The target was a PAS domain-containing protein from Actinomycetota.

Target sequence: MAQARAQRNLILILARDLASRLATPVFVVDHEGTLVYFNEAAEPVLGRTYAETGELRAGEWATEWSPTDDEGRPIPLEDLPLGVAFREGRASHLPFRIVGGDRVARAIEATAFPLLIREDEIVGAIAVFWERPAERTADRWR

Starting binder: QIFTVDDLVDIAADIPEDDPLYRTLALFVALAAIAELDEKNKKKGSSKKAKKKHRKFQKKLLKALAENNPPKAIEIVAEN

The two are predicted to dock like this:
């Protein structure tokens, strides 16, 4: 039990360290789905600093940025990349739209990955994302 | 910086490729490699062309991980 907790803590510490070094936007959630960090590169895209945002529970961050598809339909937590990654233990990629804390609508694409240490143990999840042209019709992910 | 790319590759080499921890380590290898490339871009300055090339590299790595192919992601890092 103490070893498992220490291992979870180390993985999240490493995730935050790597995120802080990236010039690409990164968003980190813990084993409870709580937002525990997003890096400086994420701040212009999200329209807020992490310092002014702090930790957000899954239900809070899932709606905070008003995520929608390209037709303006809301995307629920279970269909967001972080929600899929956390719940299903698999990577998930999705282009979608957000409204930042600065009230600016942005089209982004995000890829989320579960942080796994054992088959049934997800320590958290990490999303890497960036702004995209809103009207792309071809999948450049290949 | 807690671990280098080489440190993470060495740690991953001791983990079976079908272990869930290997997938997490492969992700960290990819992120560490992207971070090193980001630092390299700062030193050289950033042209529009250089930024596009690095986004393609990032997407290639993240695609390999998303397709559940962590060994491919480590191979891509080693080749770069």
């Amino acid at each position: 039990m103490a070893q498992a907790r220490a291992q979870r803590n180390l993985i999240l510490i490493l995730a935050r360290d790597l995120a802080s070094r990236l010039a690409t936007p990164v968003f980190v959630v813990d084993h409870e789905g709580t937002l525990v960090y997003f890096n400086e590169a994420a701040e212009p895209v999200l329209g807020r600093t992490y310092a002014e945002t702090g930790e957000l529970r899954a239900g809070e961050w899932a709606t905070e940025w008003s995520p929608t598809d390209d037709e303006g339909r809301p995307i629920p937590l279970e269909d967001l990349p972080l929600g899929v990654a956390f719940r299903e233990g698999r990577a998930s990629h999705l282009p979608f739209r957000i409204v930042g804390g600065d009230r600016v609508a942005r089209a982004i694409e995000a890829t989320a990955f579960p942080l796994l240490i054992r088959e049934d143990e997800i320590v958290g999840a990490i999303a890497v994302f960036w702004e995209r042209p809103a009207e792309r019709t071809a999948d450049r992910w290949r | 910086q807690i671990f280098t790319v080489d440190d993470l590759v060495d740690i991953a080499a001791d983990i079976p490729e079908d272990d869930p921890l290997y997938r997490t380590l492969a992700l960290f290898v990819a992120l560490a490699a992207i971070a090193e490339l980001d630092e390299k871009n700062k030193k050289k300055g950033s042209s529009k062309k250089a930024k596009k090339k690095h986004r393609k590299f990032q997407k290639k790595l993240l695609k390999a991980l998303a397709e559940n192919n962590p060994p491919k992601a480590i191979e891509i890092v080693a080749e770069n």

Every structure and every verdict on binding here came from computation, and none from measurement.

## Mutant 1

We began with Gln1Trp + Leu27Val + Phe28Val + Ala66Trp. On the target, Gln1 had hydrogen-bonded to Arg21, Leu27 had touched Phe113, and Phe28 had nestled among Ile11, Leu14, Ala15, Leu18 and Leu115. Ala66 had only grazed the surface.

The mutant came out behind in the prediction. Val27 kept its partner and Trp66 reached the target's His93, but Trp1 found no lasting contact and Val28 merely brushed Leu18. Emptying that hydrophobic patch was a plausible cost, and the start remained the working design.

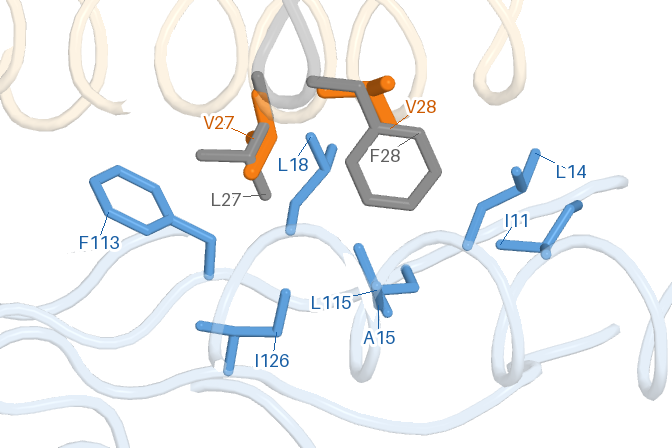
Phe28Val and Leu27Val near the target's Leu14, Leu18 and Phe113, with old side chains gray, new ones orange and target residues blue. Here and below, any dashes link polar atoms that lie close in one sampled model; the text goes by what most predictions agree on, which may be fewer bonds.

## Mutant 2

Next came Ile2Val + Leu65Ala. Ile2 had rested on the target's Leu14 and Asp17, with a backbone hydrogen bond to the latter, and Leu65 on its Phe113.

This pair was predicted to be deleterious and was dropped. Ala65 still touched Phe113, but Val2 left its partners and only skimmed the target's Arg21. Shortening both side chains may have loosened the fit.

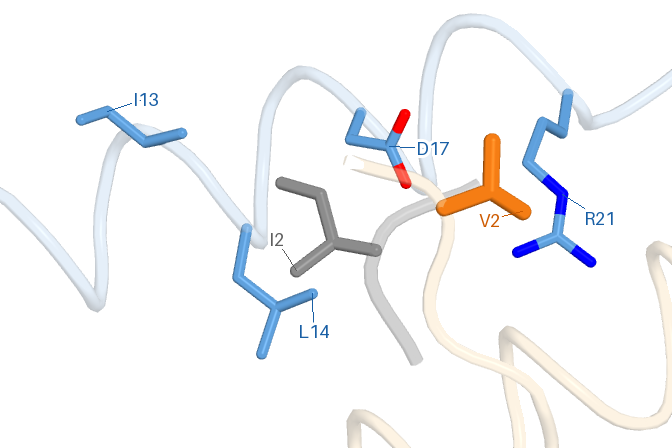
Ile2Val beside the target's Leu14, Asp17 and Arg21.

## Mutant 3

Phe28Tyr + Ala66Phe changed the ring in the hydrophobic patch and the alanine that hovered near the target's Ala91, Thr111 and Phe113.

The mutant came out ahead in the prediction and became the working design. Tyr28 kept the old packing and added a hydrogen bond to the backbone of the target's Ile11, while Phe66 spread over its Ala91, Ser92, His93 and Trp141. Either the hydroxyl or the newly covered surface could have explained the gain.

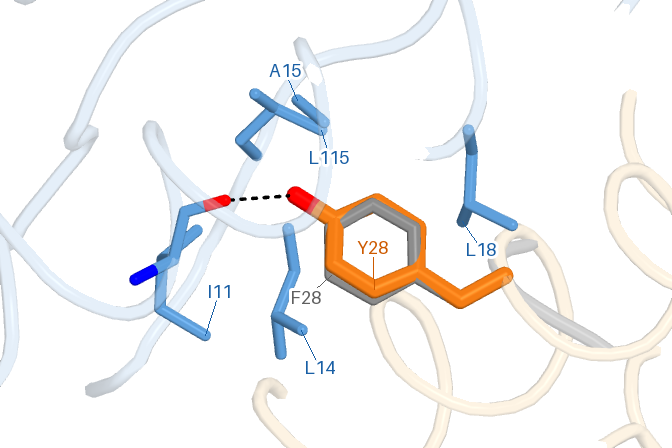
Phe28Tyr among the target's Ile11, Leu14, Ala15, Leu18 and Leu115.

## Mutant 4

In Ala32Thr + Lys59Ala + Phe66Trp, the old Ala32 had just reached the target's Leu18. Lys59 had formed a salt bridge with its Glu109 and leaned on Trp130, and Phe66 had covered the patch around His93.

These mutations were expected to hurt, and none was kept. Thr32 stayed marginal, Ala59 lost contact, and Trp66 retained only His93. The larger ring seemed a poorer fit, although losing the lysine may also have mattered.

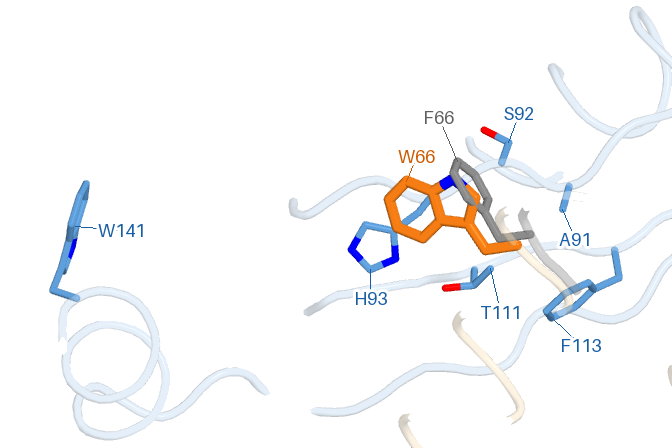
Phe66Trp near the target's Ala91, Ser92, His93 and Trp141.

## Mutant 5

Gln1His + Leu62Ile + Phe66Ala altered the hydrogen-bond partner of the target's Arg21, the leucine lying on its Phe113, Val128, Trp130 and Trp141, and the ring by His93.

The prediction put this mutant behind, so it was set aside. His1 touched Arg21 without the hydrogen bond, Ile62 met only the target's Thr111 and Phe113, and Ala66 hardly reached the surface. Reduced coverage of the target's strands was a likely reason.

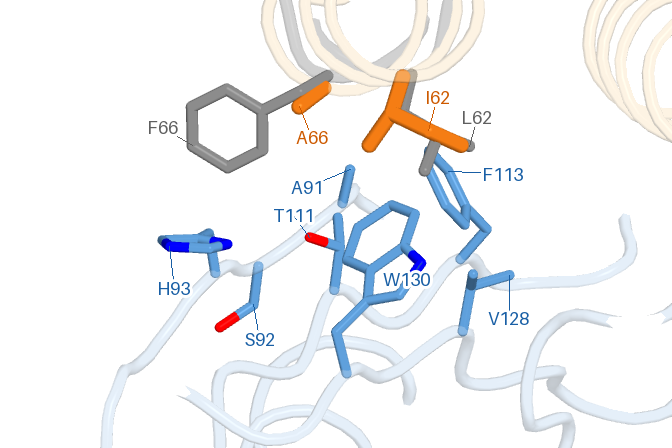
Phe66Ala and Leu62Ile facing the target's His93, Thr111, Phe113 and Trp130.

## Mutant 6

Leu31Lys + Asp38Ala both lay in the binder's second helix. Leu31 had sat against the target's Leu18 and Leu22, and Asp38 had hydrogen-bonded to the backbone of its Ala23.

The pair was predicted to be strongly deleterious and was discarded. The mutant could not be placed reliably on the target, so its contacts were unknown. A charge among leucines and the removal of a hydrogen-bond acceptor were both reasonable suspects.

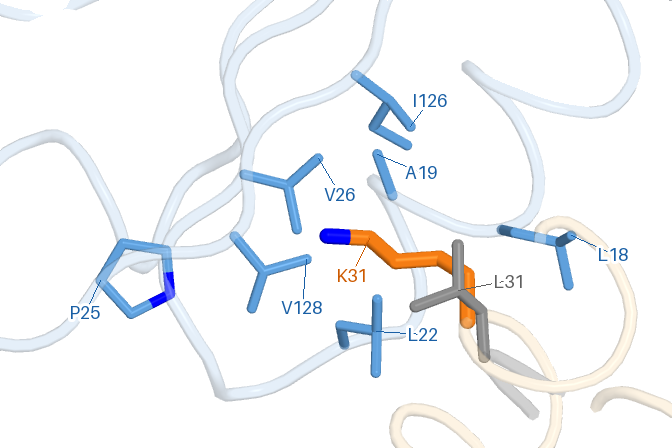
Leu31Lys, overlaid on the earlier design's pose, near the target's Leu18 and Leu22.

## Mutant 7

Then came Leu8Phe + Asp19Ser + Pro20Gly + Gln58Met. Leu8 had made no consistent contact. On the target, Asp19 had grazed Ile117, Pro20 had rested on Leu116, Arg118 and Glu119, and Gln58 had hydrogen-bonded to Thr24.

The set was expected to help, and it entered the working design. Phe8 reached the target's Leu14 and Leu18, Met58 lay against its Thr24 and Trp130, and Ser19 made only glancing contacts. Gly20 formed backbone-to-backbone hydrogen bonds with Arg118 and Glu119, helped perhaps by having the amide hydrogen that proline lacks. Together these apparently outweighed the loss of the binder's Lys59 salt bridge.

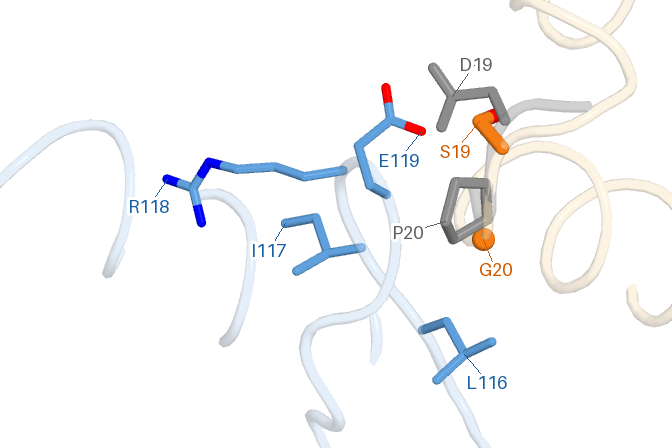
Pro20Gly and Asp19Ser alongside the target's Leu116, Ile117, Arg118 and Glu119.

## Mutant 8

Leu65Trp + Phe66Trp enlarged two neighbors. Leu65 had touched the target's Phe113, and Phe66 its Ala91, Ser92, His93, Trp141 and Arg142.

This one came out far behind in the prediction and was not kept. Trp65 had no stable partner, and Trp66 held only Ala91. Adjacent tryptophans were probably too bulky to settle against this surface.

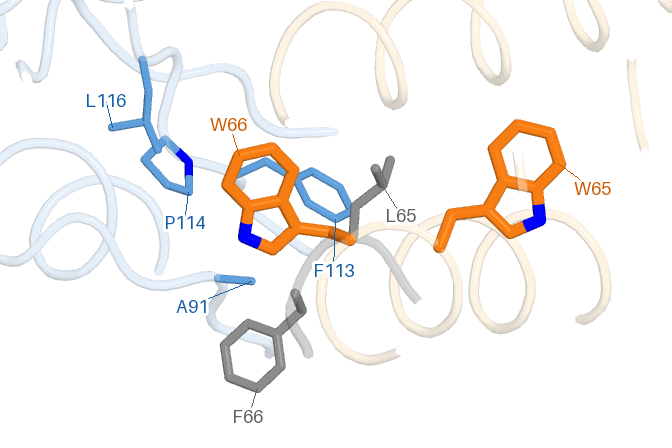
Phe66Trp and Leu65Trp near the target's Ala91 and Phe113, with the old binder overlaid on the new pose.

## Mutant 9

Glu39Ala + Met58Gly trimmed a glutamate that had paired with the target's Arg21 and a methionine that had lain on its Thr24 and Trp130.

The trimming was expected to hurt badly, and the working design stood. Both positions lost contact, and the return of the binder's Lys59 salt bridge to the target's Glu109 did not compensate. Glycine may also have destabilized the binder's third helix.

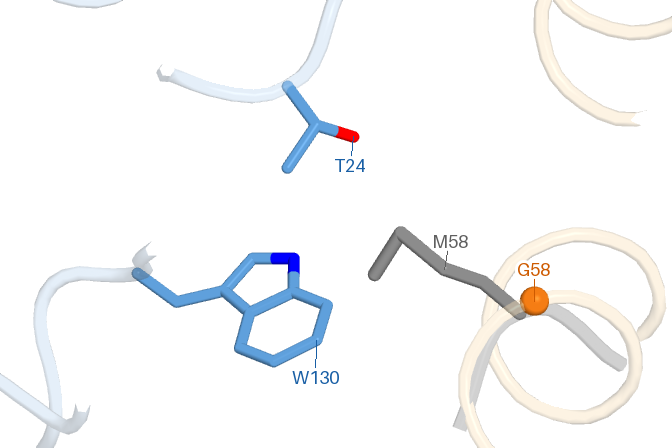
Met58Gly beside the target's Thr24 and Trp130.

## Mutant 10

Ile2Pro + Asp18Asn + Leu62Ile followed. On the target, Ile2 had held Leu14 and Asp17, Asp18 had sat near the like-charged Glu119, and Leu62 had touched Phe113, Val128 and Trp130.

The combination was predicted to be deleterious and was left behind. Asn18 removed the charge repulsion, but Pro2 moved to the target's Arg21, giving up the backbone hydrogen bond, and Ile62 again shifted toward its Thr111. Any electrostatic relief was seemingly too small to cover the losses.

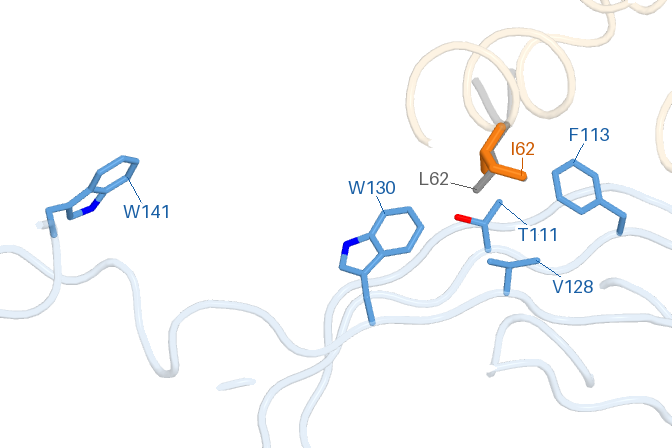
Leu62Ile among the target's Thr111, Phe113, Val128 and Trp130.

## Mutant 11

Ile2Glu + Glu39Pro replaced the isoleucine on the target's Leu14 and Asp17, and the glutamate paired with its Arg21.

The mutant fell behind in the prediction and was dropped. Glu2 took up a salt bridge with Arg21, but Pro39 made no lasting contact, and the binder's Asp38 let go of the target's Ala23. Proline may have distorted the helix there, and the new bridge came at the price of Ile2's packing.

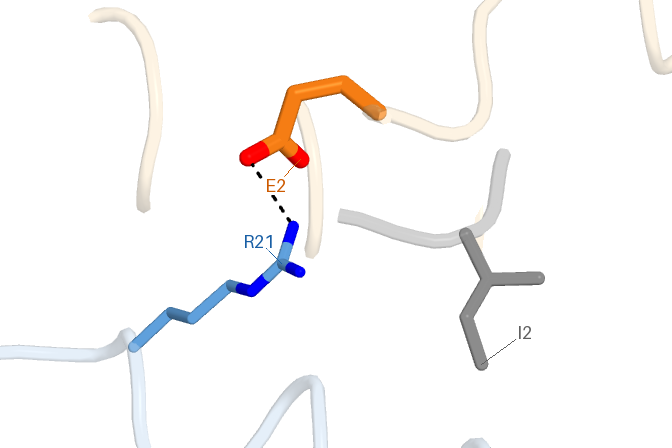
Ile2Glu and the target's Arg21, with the old binder overlaid on the new pose.

## Mutant 12

In Phe3His + Leu21Phe + Asp38Asn, the old Phe3 had touched the target's Leu14. Leu21 had lain on its Ile117 with a backbone hydrogen bond to Arg118, and Asp38 had bonded to the backbone of Ala23.

These mutations were predicted to be highly deleterious, and none was retained. His3 lost contact, Phe21 kept Ile117 without the hydrogen bond, and Asn38 only brushed the target's Arg21 and Ala23. New contacts appeared elsewhere, but the missing hydrogen bonds may have counted for more.

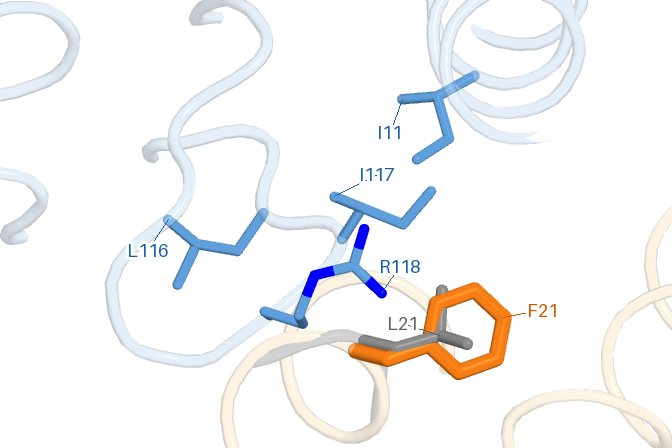
Leu21Phe next to the target's Leu116, Ile117 and Arg118.

## Mutant 13

Phe3Leu + His54Lys + Leu62Ile changed the ring on the target's Leu14, a histidine with no regular partner, and the leucine on its Phe113, Val128 and Trp130.

The result was predicted to be neutral, so the working design stayed. Leu3 lost contact, Lys54 hydrogen-bonded to the target's Thr24, and Ile62 met its Thr111, Phe113 and Trp141. Either the changes mattered little or the new bond offset the losses, which cautioned against blaming Ile62 alone for earlier results.

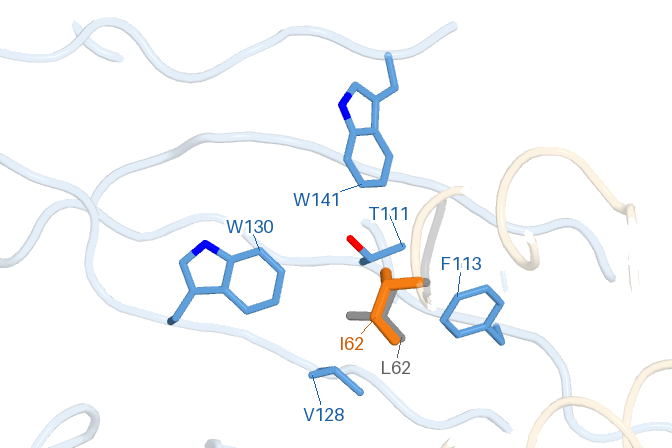
Leu62Ile with the target's Thr111, Phe113, Val128, Trp130 and Trp141.

## Mutant 14

Asp38Leu + Glu39Phe put hydrophobic residues in place of the acids that had engaged the target's Ala23 backbone and Arg21.

The prediction placed this mutant far behind, and it was discarded. No trustworthy binding arrangement emerged. Neither side chain could supply the former hydrogen bond or salt bridge, which suggested that this edge of the site needed polar partners.

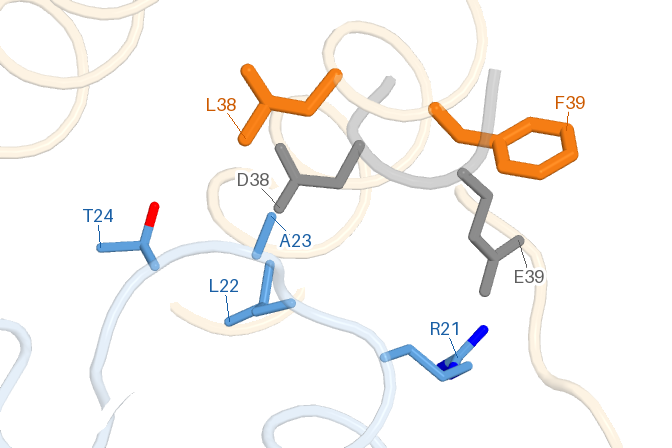
Asp38Leu and Glu39Phe near the target's Arg21, Leu22 and Ala23.

## Mutant 15

Next was Leu27Ile + Ala35Val + Leu65Glu. Both leucines had touched the target's Phe113, and Ala35 had sat against its Arg21 and Leu22.

The trio was expected to hurt and was not adopted. Every position kept its partners, so the contacts did not explain the result. A carboxylate against an aromatic ring, or beta-branched residues in a helix, might have been responsible.

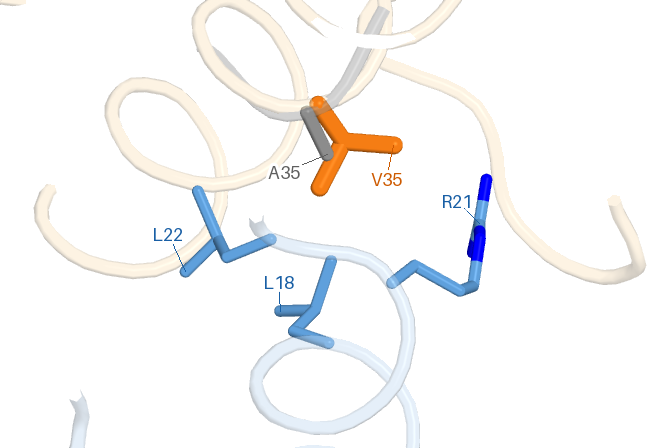
Ala35Val beside the target's Leu18, Arg21 and Leu22.

## Mutant 16

Phe8Ile + Leu27Val shrank the ring on the target's Leu14 and Leu18 and the leucine on its Phe113.

The pair was predicted to be severely deleterious, leaving the working design unchanged. Val27 still touched Phe113, whereas Ile8, like the original leucine, made no consistent contact. Position 8 seemed to need the ring's reach, though Val27 had appeared in another losing mutant and may have shared the cost.

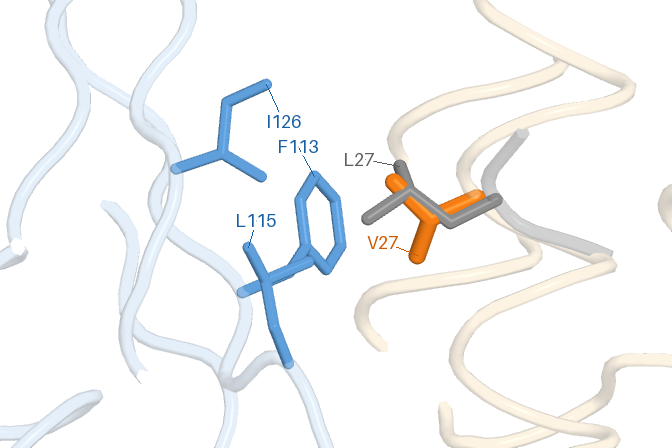
Leu27Val near the target's Phe113, Leu115 and Ile126.

## Mutant 17

Lys53Arg + His54Lys + Glu75Gln changed three binder residues that had made no regular contact with the target.

The mutant came out ahead in the prediction and became the working design. Arg53 and Gln75 remained unengaged, while Lys54 again hydrogen-bonded to the target's Thr24. That bond was a plausible contributor, but Lys54 was never tested alone, and the added positive charge might have helped too.

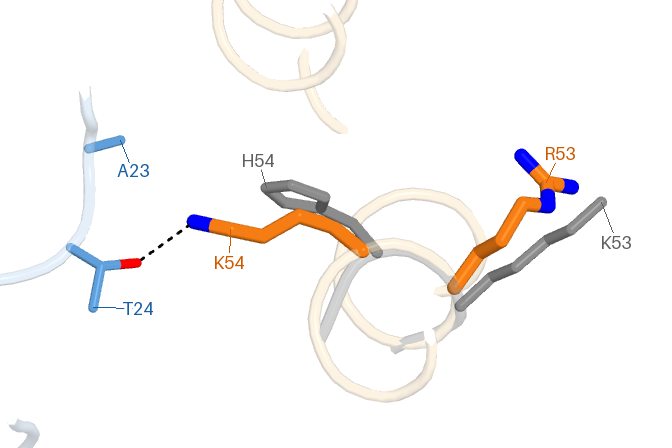
His54Lys and Lys53Arg near the target's Ala23 and Thr24.

## What the predictions favored

That design was the best overall, with a confidently modelled interface and a predicted standing far above the start. It carried Leu8Phe + Asp19Ser + Pro20Gly + Phe28Tyr + Lys53Arg + His54Lys + Gln58Met + Ala66Phe + Glu75Gln.

Final binder: QIFTVDDFVDIAADIPEDSGLYRTLALYVALAAIAELDEKNKKKGSSKKAKKRKRKFMKKLLKALFENNPPKAIQIVAEN

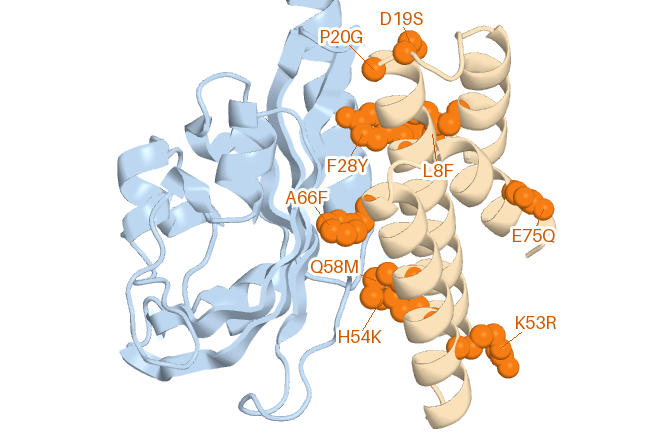
The final complex, with the target pale blue, the binder pale orange and side chains that differ from the start as orange spheres.

Because mutations always came in groups, each single preference remained an inference. Against the target's helical patch around Leu14 and Leu18, the predictions favored the binder's aromatic Phe8 and Tyr28, flanked by Ile2 and Leu31. Across the target's strands, they favored leucines at binder positions 27, 62 and 65 by Phe113, Met58 by Trp130, and Phe66 by His93, with isoleucine tolerated at 62 in one combination.

Around this hydrophobic core, they favored specific polar partners: the binder's Asp38 for the target's Ala23 backbone, Glu39 for its Arg21, Lys54 for its Thr24, and backbone pairing near Gly20 and Leu21 with the target's Ile117 to Glu119. They argued against tryptophan at binder positions 65 and 66, smaller side chains at 8, 27 and 28, charge at 31 or 65, glycine at 58, and replacing Ile2, Asp38 or Glu39.